# Editing a nanobody against molybdopterin synthase

The target is the catalytic subunit of a bacterial molybdopterin synthase, and the binder is a 118-residue nanobody. All structures and binding outcomes here are computed, and none has been measured.

Target sequence: MDITLTLAELKKKPGFADNVGMVLVHNGVVRGWSRKDHAPVTSVRVTPDRARMDAICRELEARPGIFCILAEAVEGECRPGDDLLFLVVAGDIRENVKAVFAELLDRIKAEAVIKQECTA

Starting design: EVQLVESGGRLVRTGGSLRLSCAASGSTSSIKRTGWFRQAPGKEREVVALIIFSSGYTWHADFVKGRFTISRDNAKNTVYLQMNSLKPEDTAVYYCAADTDYDYFDYWGQGTQVTVSS

The two are predicted to dock like this:
């Protein structure tokens, strides 16, 4: 996903100017060290459950004040610095958008993205 | 904090069935997800199945759908992998792994060997 182009296309959607006061973006990136022991990371293999991702996005788009939700995960091998996940939530006001964004992020990471670290 | 021990791997014939067990000990209440992974000789380790403890949601890789089933017995702190219709290509070391923060699988067992003969 090119996030600059994605945001530009989002702003062209009918109703955006009337209904959107906030857009939050999550960009998950491969960190160069392991949380477990600070060992250098050589790669991360990502396996997305795309059907589950879509289902979560559709559910949360129905919440009050949400204009749209976009999600994209890579599949396969990533290296430190590579993007592995993008989440976008657009909606009316901060309270609605923050709440849905937090739930979206937690559920996507729990249910729809499997990551395997390879360390040196 | 968390220790995982796999068991149940053995030699079976093509078309056979086998159940693997993953017994957890230590800080077991911190576990959020458990997955089964496998690694065949000369291949990359790959995820086979996943179970989310809070919801009971399960996921299975396409190459095992309809043949393998992940399940959990909360009372025994044990996760299972029921393996049916086994094929020679299922031959691998099978690992269970646990995740405590919905990020990476930080806790791994030592693995159990499954060998499927023709």

Numbering runs sequentially along each chain, without an antibody scheme. In the starting model, CDR1 Arg33 hydrogen-bonds to the backbone of target Lys109, Ala110 and Val113. Binder Val47, Leu50 and Trp59 gather around target Ile114, on a strand, while binder Tyr57 hydrogen-bonds to target Asp49. In CDR3, Asp101 and Asp103 form salt bridges with target Arg35 and Lys115, respectively.

Each candidate is an edited copy of the parent, the best binder design so far.

## 1. p.Arg33Met

In CDR1, p.Arg33Met is predicted to weaken binding greatly. Methionine's side chain cannot donate the hydrogen bonds that arginine makes to the backbone of target Lys109, Ala110 and Val113. The candidate cannot be placed reliably on the target, which suggests that these bonds anchor the binder.

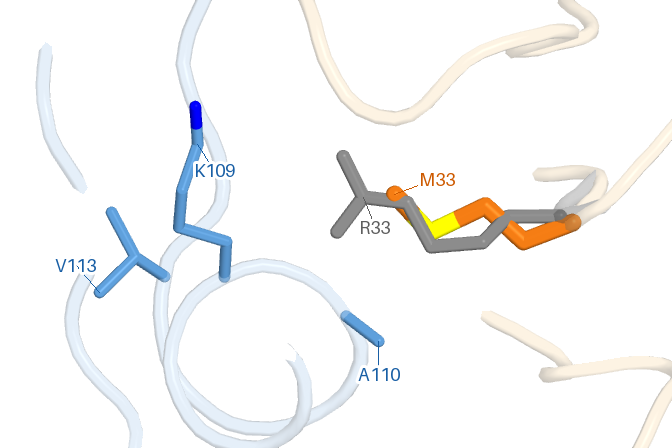
Close-up of p.Arg33Met laid onto the parent's pose, with the old side chain gray, the new one orange, and target Lys109, Ala110 and Val113 blue. Throughout, dashed lines are the polar contacts of just the one model drawn; a bond that most other predictions lack is treated as absent in the text.

## 2. p.Trp59Val

Swap in p.Trp59Val and the design ends up a much weaker predicted binder. The CDR2 tryptophan spans target Thr47, Asp49 and Ile114, whereas valine yields no dependable binding arrangement. It is probably too small to cover that surface.

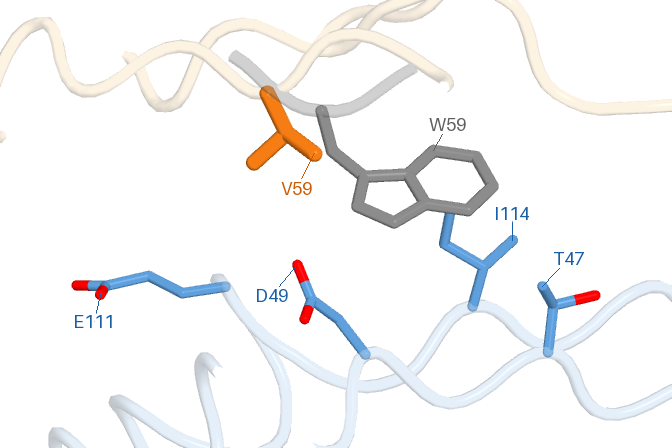
The p.Trp59Val edit beside target Thr47, Asp49, Glu111 and Ile114.

## 3. p.Asp103Lys

Judged against the parent, p.Asp103Lys confers diminished predicted binding. This CDR3 position loses its salt bridge to target Lys115, and the new lysine rests against target Arg35. Trading an attraction for neighbouring positive charges likely explains the decline.

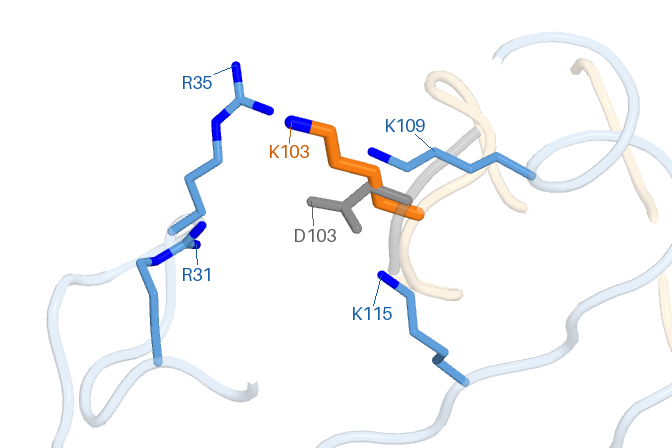
The p.Asp103Lys edit among target Arg31, Arg35, Lys109 and Lys115.

## 4. p.Tyr57Glu

The computed affinity of the p.Tyr57Glu candidate comes out behind the parent's. In CDR2, tyrosine hydrogen-bonds to target Asp49 and lies against Arg52, while glutamate only grazes Arg52. Elsewhere, binder Arg45 gains a hydrogen bond to target Gln116, and binder Asp106 nears the similarly charged target Glu117.

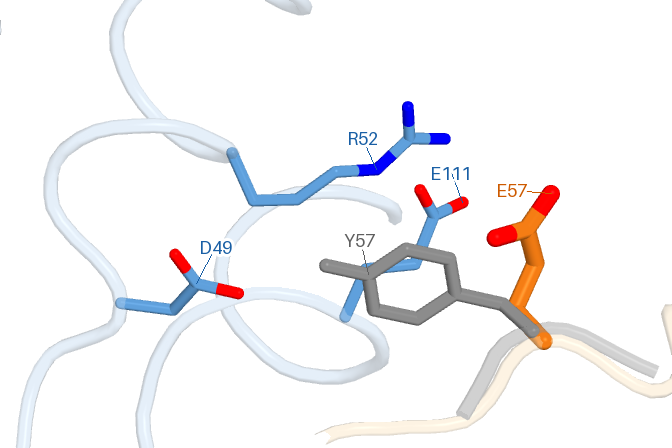
The p.Tyr57Glu edit with target Asp49, Arg52 and Glu111.

## 5. p.Tyr57Trp

The edit p.Tyr57Trp weakens modelled binding. The larger ring keeps contact with target Arg52 and reaches Glu111, but the hydrogen bond to Asp49 disappears. Aromatic packing apparently does not replace tyrosine's hydroxyl.

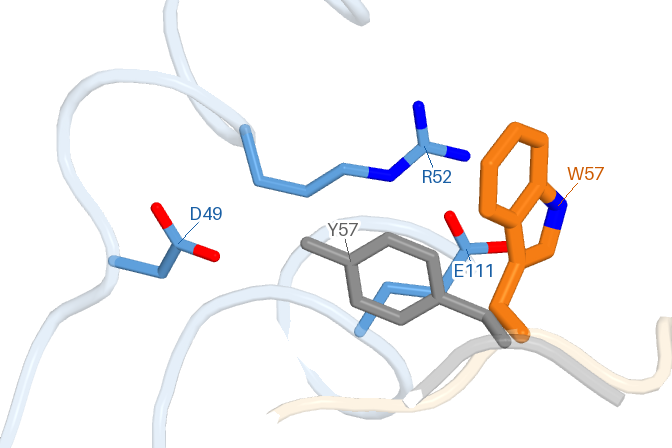
The p.Tyr57Trp edit with target Asp49, Arg52 and Glu111.

## 6. p.Asp103Tyr

Swap in p.Asp103Tyr and the nanobody is expected to bind more weakly. Tyrosine leans on target Arg35 and forfeits the salt bridge to Lys115. Since a neutral residue loses ground as a positive one does, the negative charge itself seems valuable.

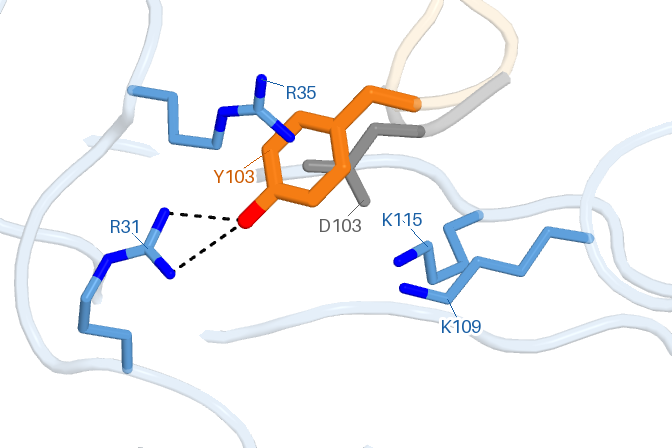
The p.Asp103Tyr edit among target Arg31, Arg35, Lys109 and Lys115.

## 7. p.Tyr104Trp

Relative to the parent, p.Tyr104Trp confers essentially no change in predicted binding. This CDR3 position keeps target Val44 and Glu117, leaves Lys115, and picks up Val41 and Gln116. Among other shifts, binder Asp103 gains a salt bridge to target Arg31, while binder Asp106 loses its backbone hydrogen bond to target Lys36. Gains and losses may cancel, and the parent stays.

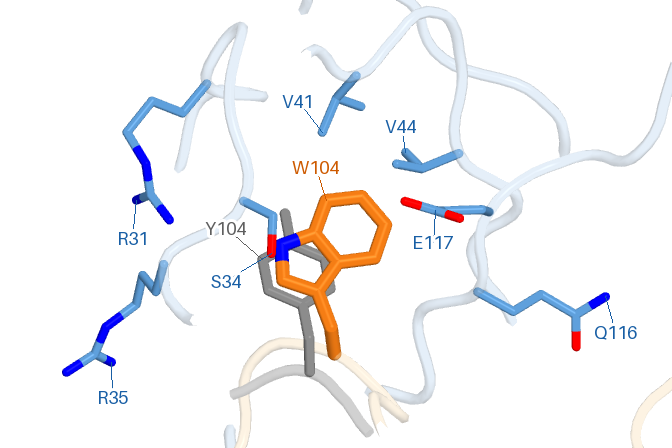
The p.Tyr104Trp edit with target residues including Val41, Val44, Gln116 and Glu117.

## 8. p.Tyr104Ser

The predicted affinity of the p.Tyr104Ser candidate comes out ahead of the parent's. Serine gives up target Val44 but still touches Lys115 and Glu117. Binder Asp103 now rests on target Arg35, although both it and binder Asp106 sit near the negative target Glu117. A small side chain may let the loop settle better, but the contacts leave the cause unclear. The edit is carried forward.

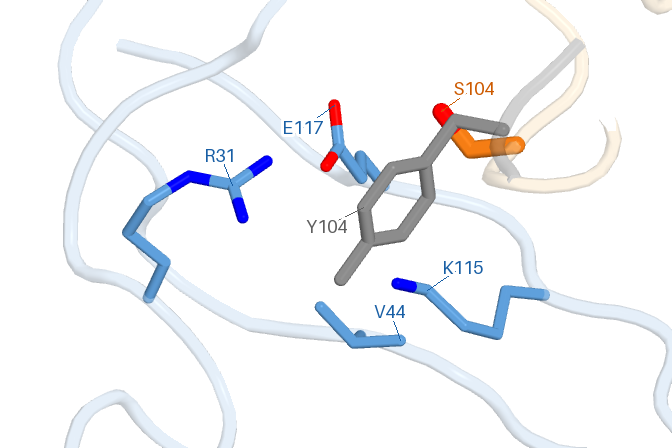
The p.Tyr104Ser edit with target Arg31, Val44, Lys115 and Glu117.

## 9. p.Tyr57Glu

Made on the Ser104 parent, p.Tyr57Glu weakens predicted binding. This time glutamate forms a salt bridge with target Arg52, but it also approaches the acidic Glu111 and lacks tyrosine's hydrogen bond to Asp49. The new ion pair seems insufficient compensation.

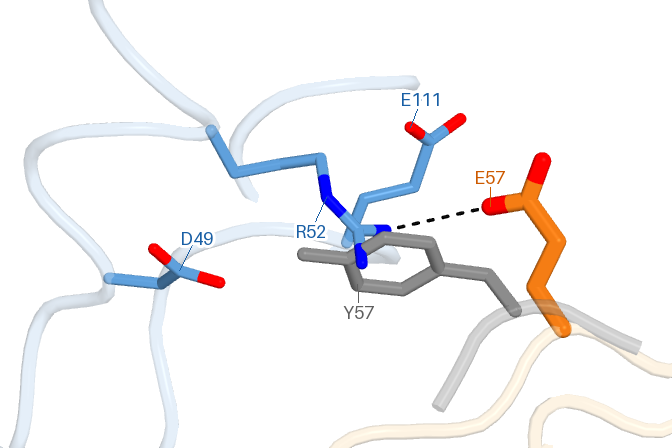
The p.Tyr57Glu edit near target Asp49, Arg52 and Glu111.

## 10. p.Tyr107Phe

Swap in p.Tyr107Phe and the modelled nanobody binds much like the parent. Either ring at this CDR3 position lies against target Lys36, so the hydroxyl appears dispensable. The edit is not kept.

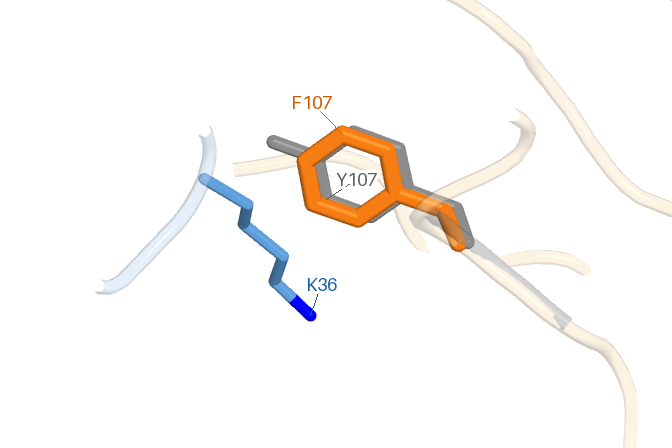
The p.Tyr107Phe edit beside target Lys36.

## 11. p.Ser104Arg

Judged against the parent, p.Ser104Arg confers diminished computed binding. Where serine touches target Lys115 and Glu117, arginine forms salt bridges with Asp37 and Glu117 and a hydrogen bond to Ser34. Binder Asp106 loses its backbone hydrogen bond to target Lys36. Tryptophan at 104 costs that bond too, without a net penalty against tyrosine, so the contacts do not fully explain this result.

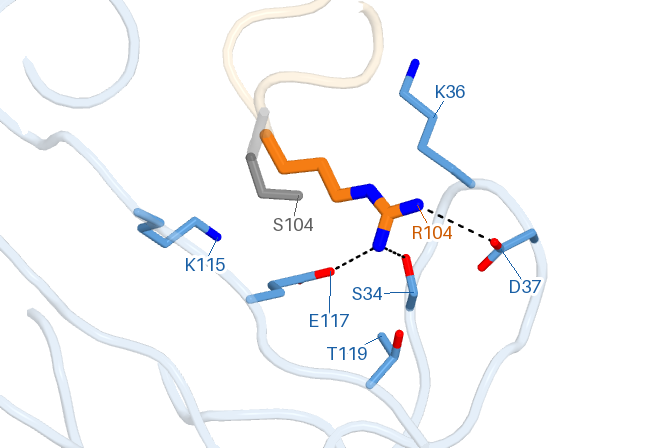
The p.Ser104Arg edit with target residues including Ser34, Lys36, Asp37 and Glu117.

## 12. p.Tyr102Ile

The modelled affinity of the p.Tyr102Ile candidate comes out about even with the parent's. Isoleucine preserves this CDR3 position's contact with target Ala110 and adds Lys109, suggesting that a ring is unnecessary. The parent is unchanged.

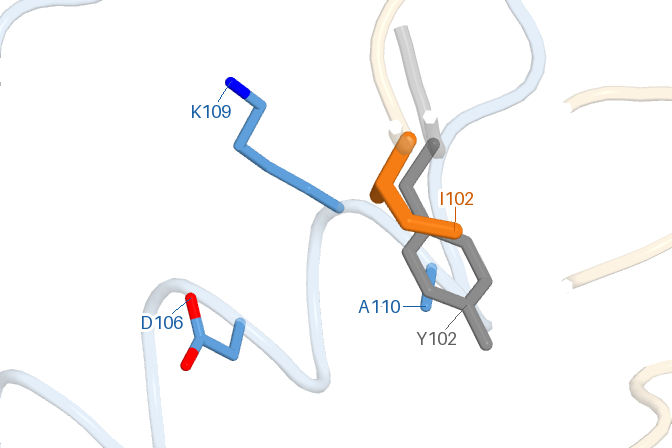
The p.Tyr102Ile edit with target Asp106, Lys109 and Ala110.

## 13. p.Phe105Asn

In CDR3, p.Phe105Asn sharply weakens predicted binding. Phenylalanine sits against target Ile114, whereas asparagine merely brushes Lys115 and Gln116. Binder Ser104 and Asp106 also lose packing against target Lys115 and Lys36, respectively. Lost hydrophobic cover probably outweighs gains such as a salt bridge from binder Asp103 to target Arg35.

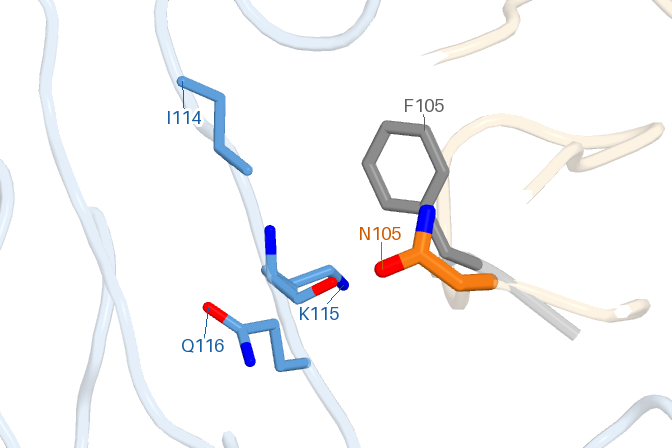
The p.Phe105Asn edit along target Ile114, Lys115 and Gln116.

## 14. p.Leu50Ile

With p.Leu50Ile swapped in, the design is expected to bind about as well as the parent. Both side chains reach from CDR2 to target Ile114, consistent with their similar size and hydrophobicity. Leucine stays.

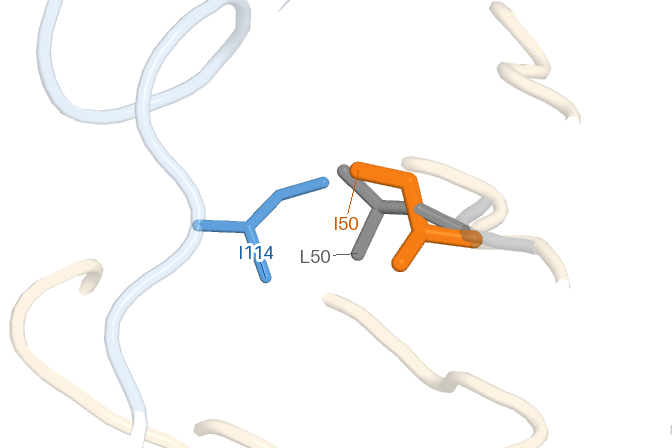
The p.Leu50Ile edit beside target Ile114.

## 15. p.Tyr102Asn

Compared with the parent, p.Tyr102Asn confers improved predicted binding. Asparagine touches target Ala110 just as tyrosine does, so the contacts offer no explanation. Given isoleucine's neutral result, a compact polar residue may suit this spot. The candidate becomes the parent.

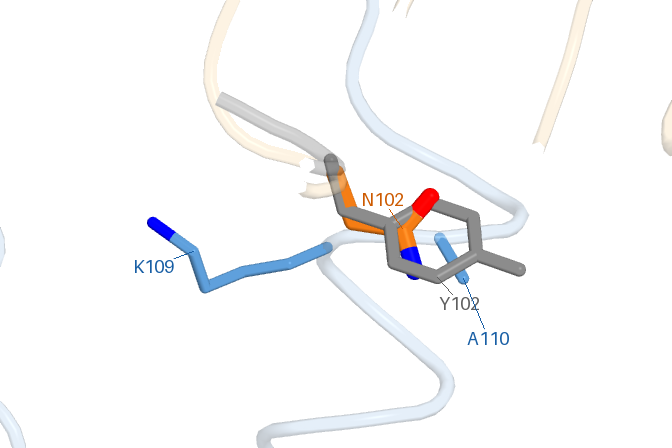
The p.Tyr102Asn edit with target Lys109 and Ala110.

## 16. p.Trp59Asn

Set against the parent, the computed affinity of the p.Trp59Asn candidate comes out behind. Asparagine hydrogen-bonds to target Asp49 but surrenders tryptophan's packing across Thr47, Asp49 and Ile114. New contacts appear elsewhere, including a backbone hydrogen bond between binder Phe105 and target Lys115. As with valine, losing the broad ring seems to be the cost.

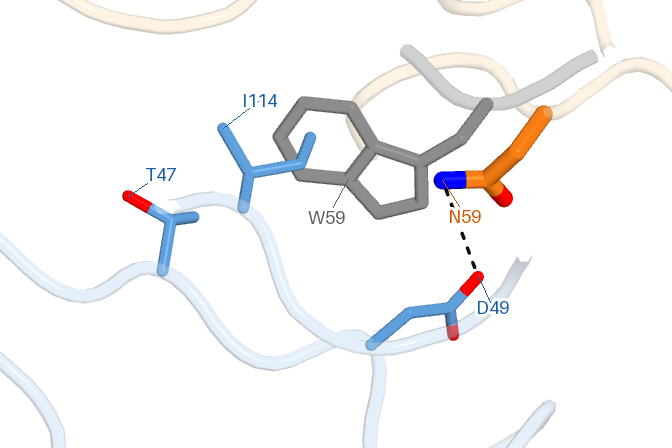
The p.Trp59Asn edit with target Thr47, Asp49 and Ile114.

## 17. p.Ile52Thr

In CDR2, p.Ile52Thr strengthens predicted binding. Isoleucine simply rests on target Glu111, while threonine also touches Ala110 and hydrogen-bonds to its backbone. Target Glu111 gains a hydrogen bond from binder Ser55 and contact with binder Tyr57, and binder Asn102 reaches target Lys109. The smaller, polar residue plausibly allows a closer fit against this helix. The edit is carried forward.

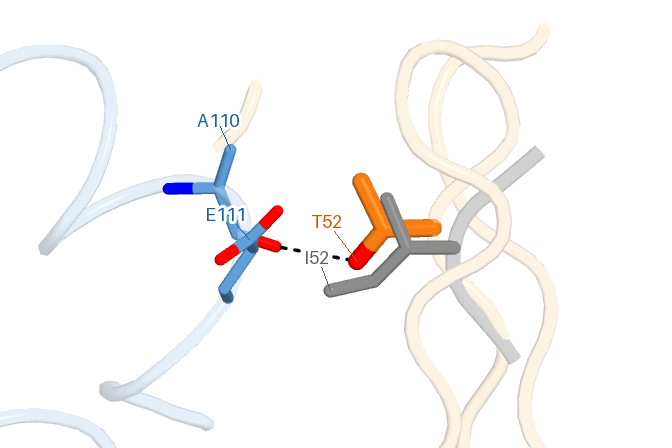
The p.Ile52Thr edit beside target Ala110 and Glu111.

## 18. p.Tyr57Pro

Swap in p.Tyr57Pro and the design ends up a far weaker predicted binder. Proline retains target Arg52 but loses Glu111 and the hydrogen bond to Asp49. Binder Thr52 also loses its packing, and binder Ser55 its bond to target Glu111. Proline's constrained backbone may distort CDR2.

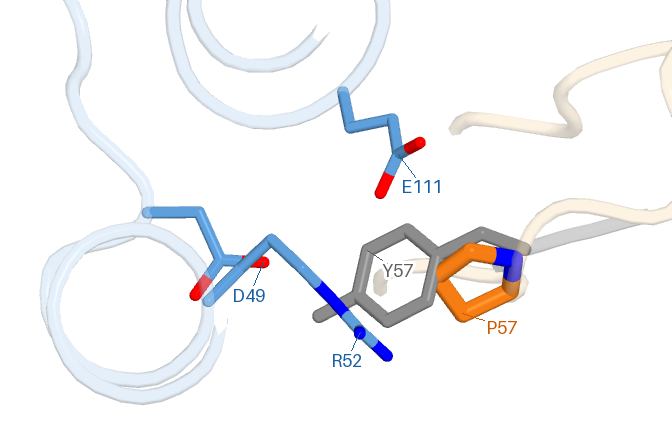
The p.Tyr57Pro edit with target Asp49, Arg52 and Glu111.

## 19. p.Asp103Trp

Judged against the parent, p.Asp103Trp confers greatly diminished predicted binding. The parent's aspartate forms salt bridges with target Arg31, Lys109 and Lys115, while the tryptophan candidate gives no trustworthy complex. A bulky, uncharged ring is probably a poor match for this basic cluster.

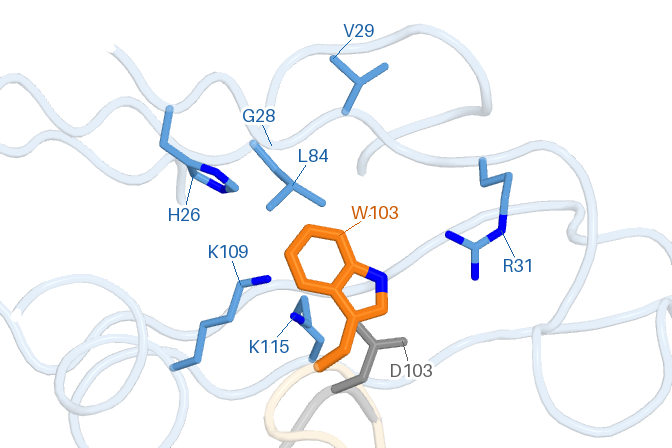
The p.Asp103Trp edit among target residues including Arg31, Lys109 and Lys115.

## The final design

The best design is candidate 17, carrying p.Ile52Thr/p.Tyr102Asn/p.Tyr104Ser. It is predicted to bind far better than the starting design, and its interface is modelled with confidence.

Final sequence: EVQLVESGGRLVRTGGSLRLSCAASGSTSSIKRTGWFRQAPGKEREVVALITFSSGYTWHADFVKGRFTISRDNAKNTVYLQMNSLKPEDTAVYYCAADTDNDSFDYWGQGTQVTVSS

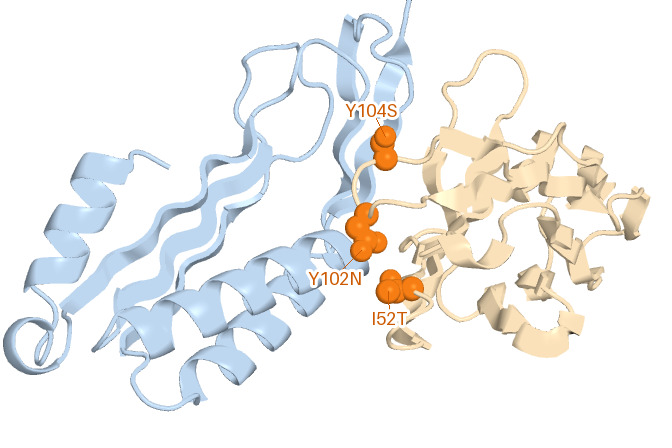
The final complex, with the target pale blue, the binder pale orange and the side chains of p.Ile52Thr/p.Tyr102Asn/p.Tyr104Ser as orange spheres.

## What this target wants from a binder

The predictions favor hydrogen-bond donors facing the target backbone around Lys109 and Ala110, supplied by binder Arg33 and Thr52. They favor aspartate at binder position 103, among target Arg31, Lys109 and Lys115. They also favor broad aromatic residues at 59 and 105, near target Ile114, and tyrosine at 57, where every replacement tried loses the hydrogen bond to target Asp49.

Small polar residues do best at binder positions 102 and 104, with asparagine and serine preferred, while conservative changes at 50 and 107 make little predicted difference. The models argue against removing Arg33, shrinking the rings at 59 or 105, placing proline at 57 or giving up the acid at 103. New salt bridges alone are a poor guide: binder Glu57 and Arg104 can both form them, yet both lower predicted binding.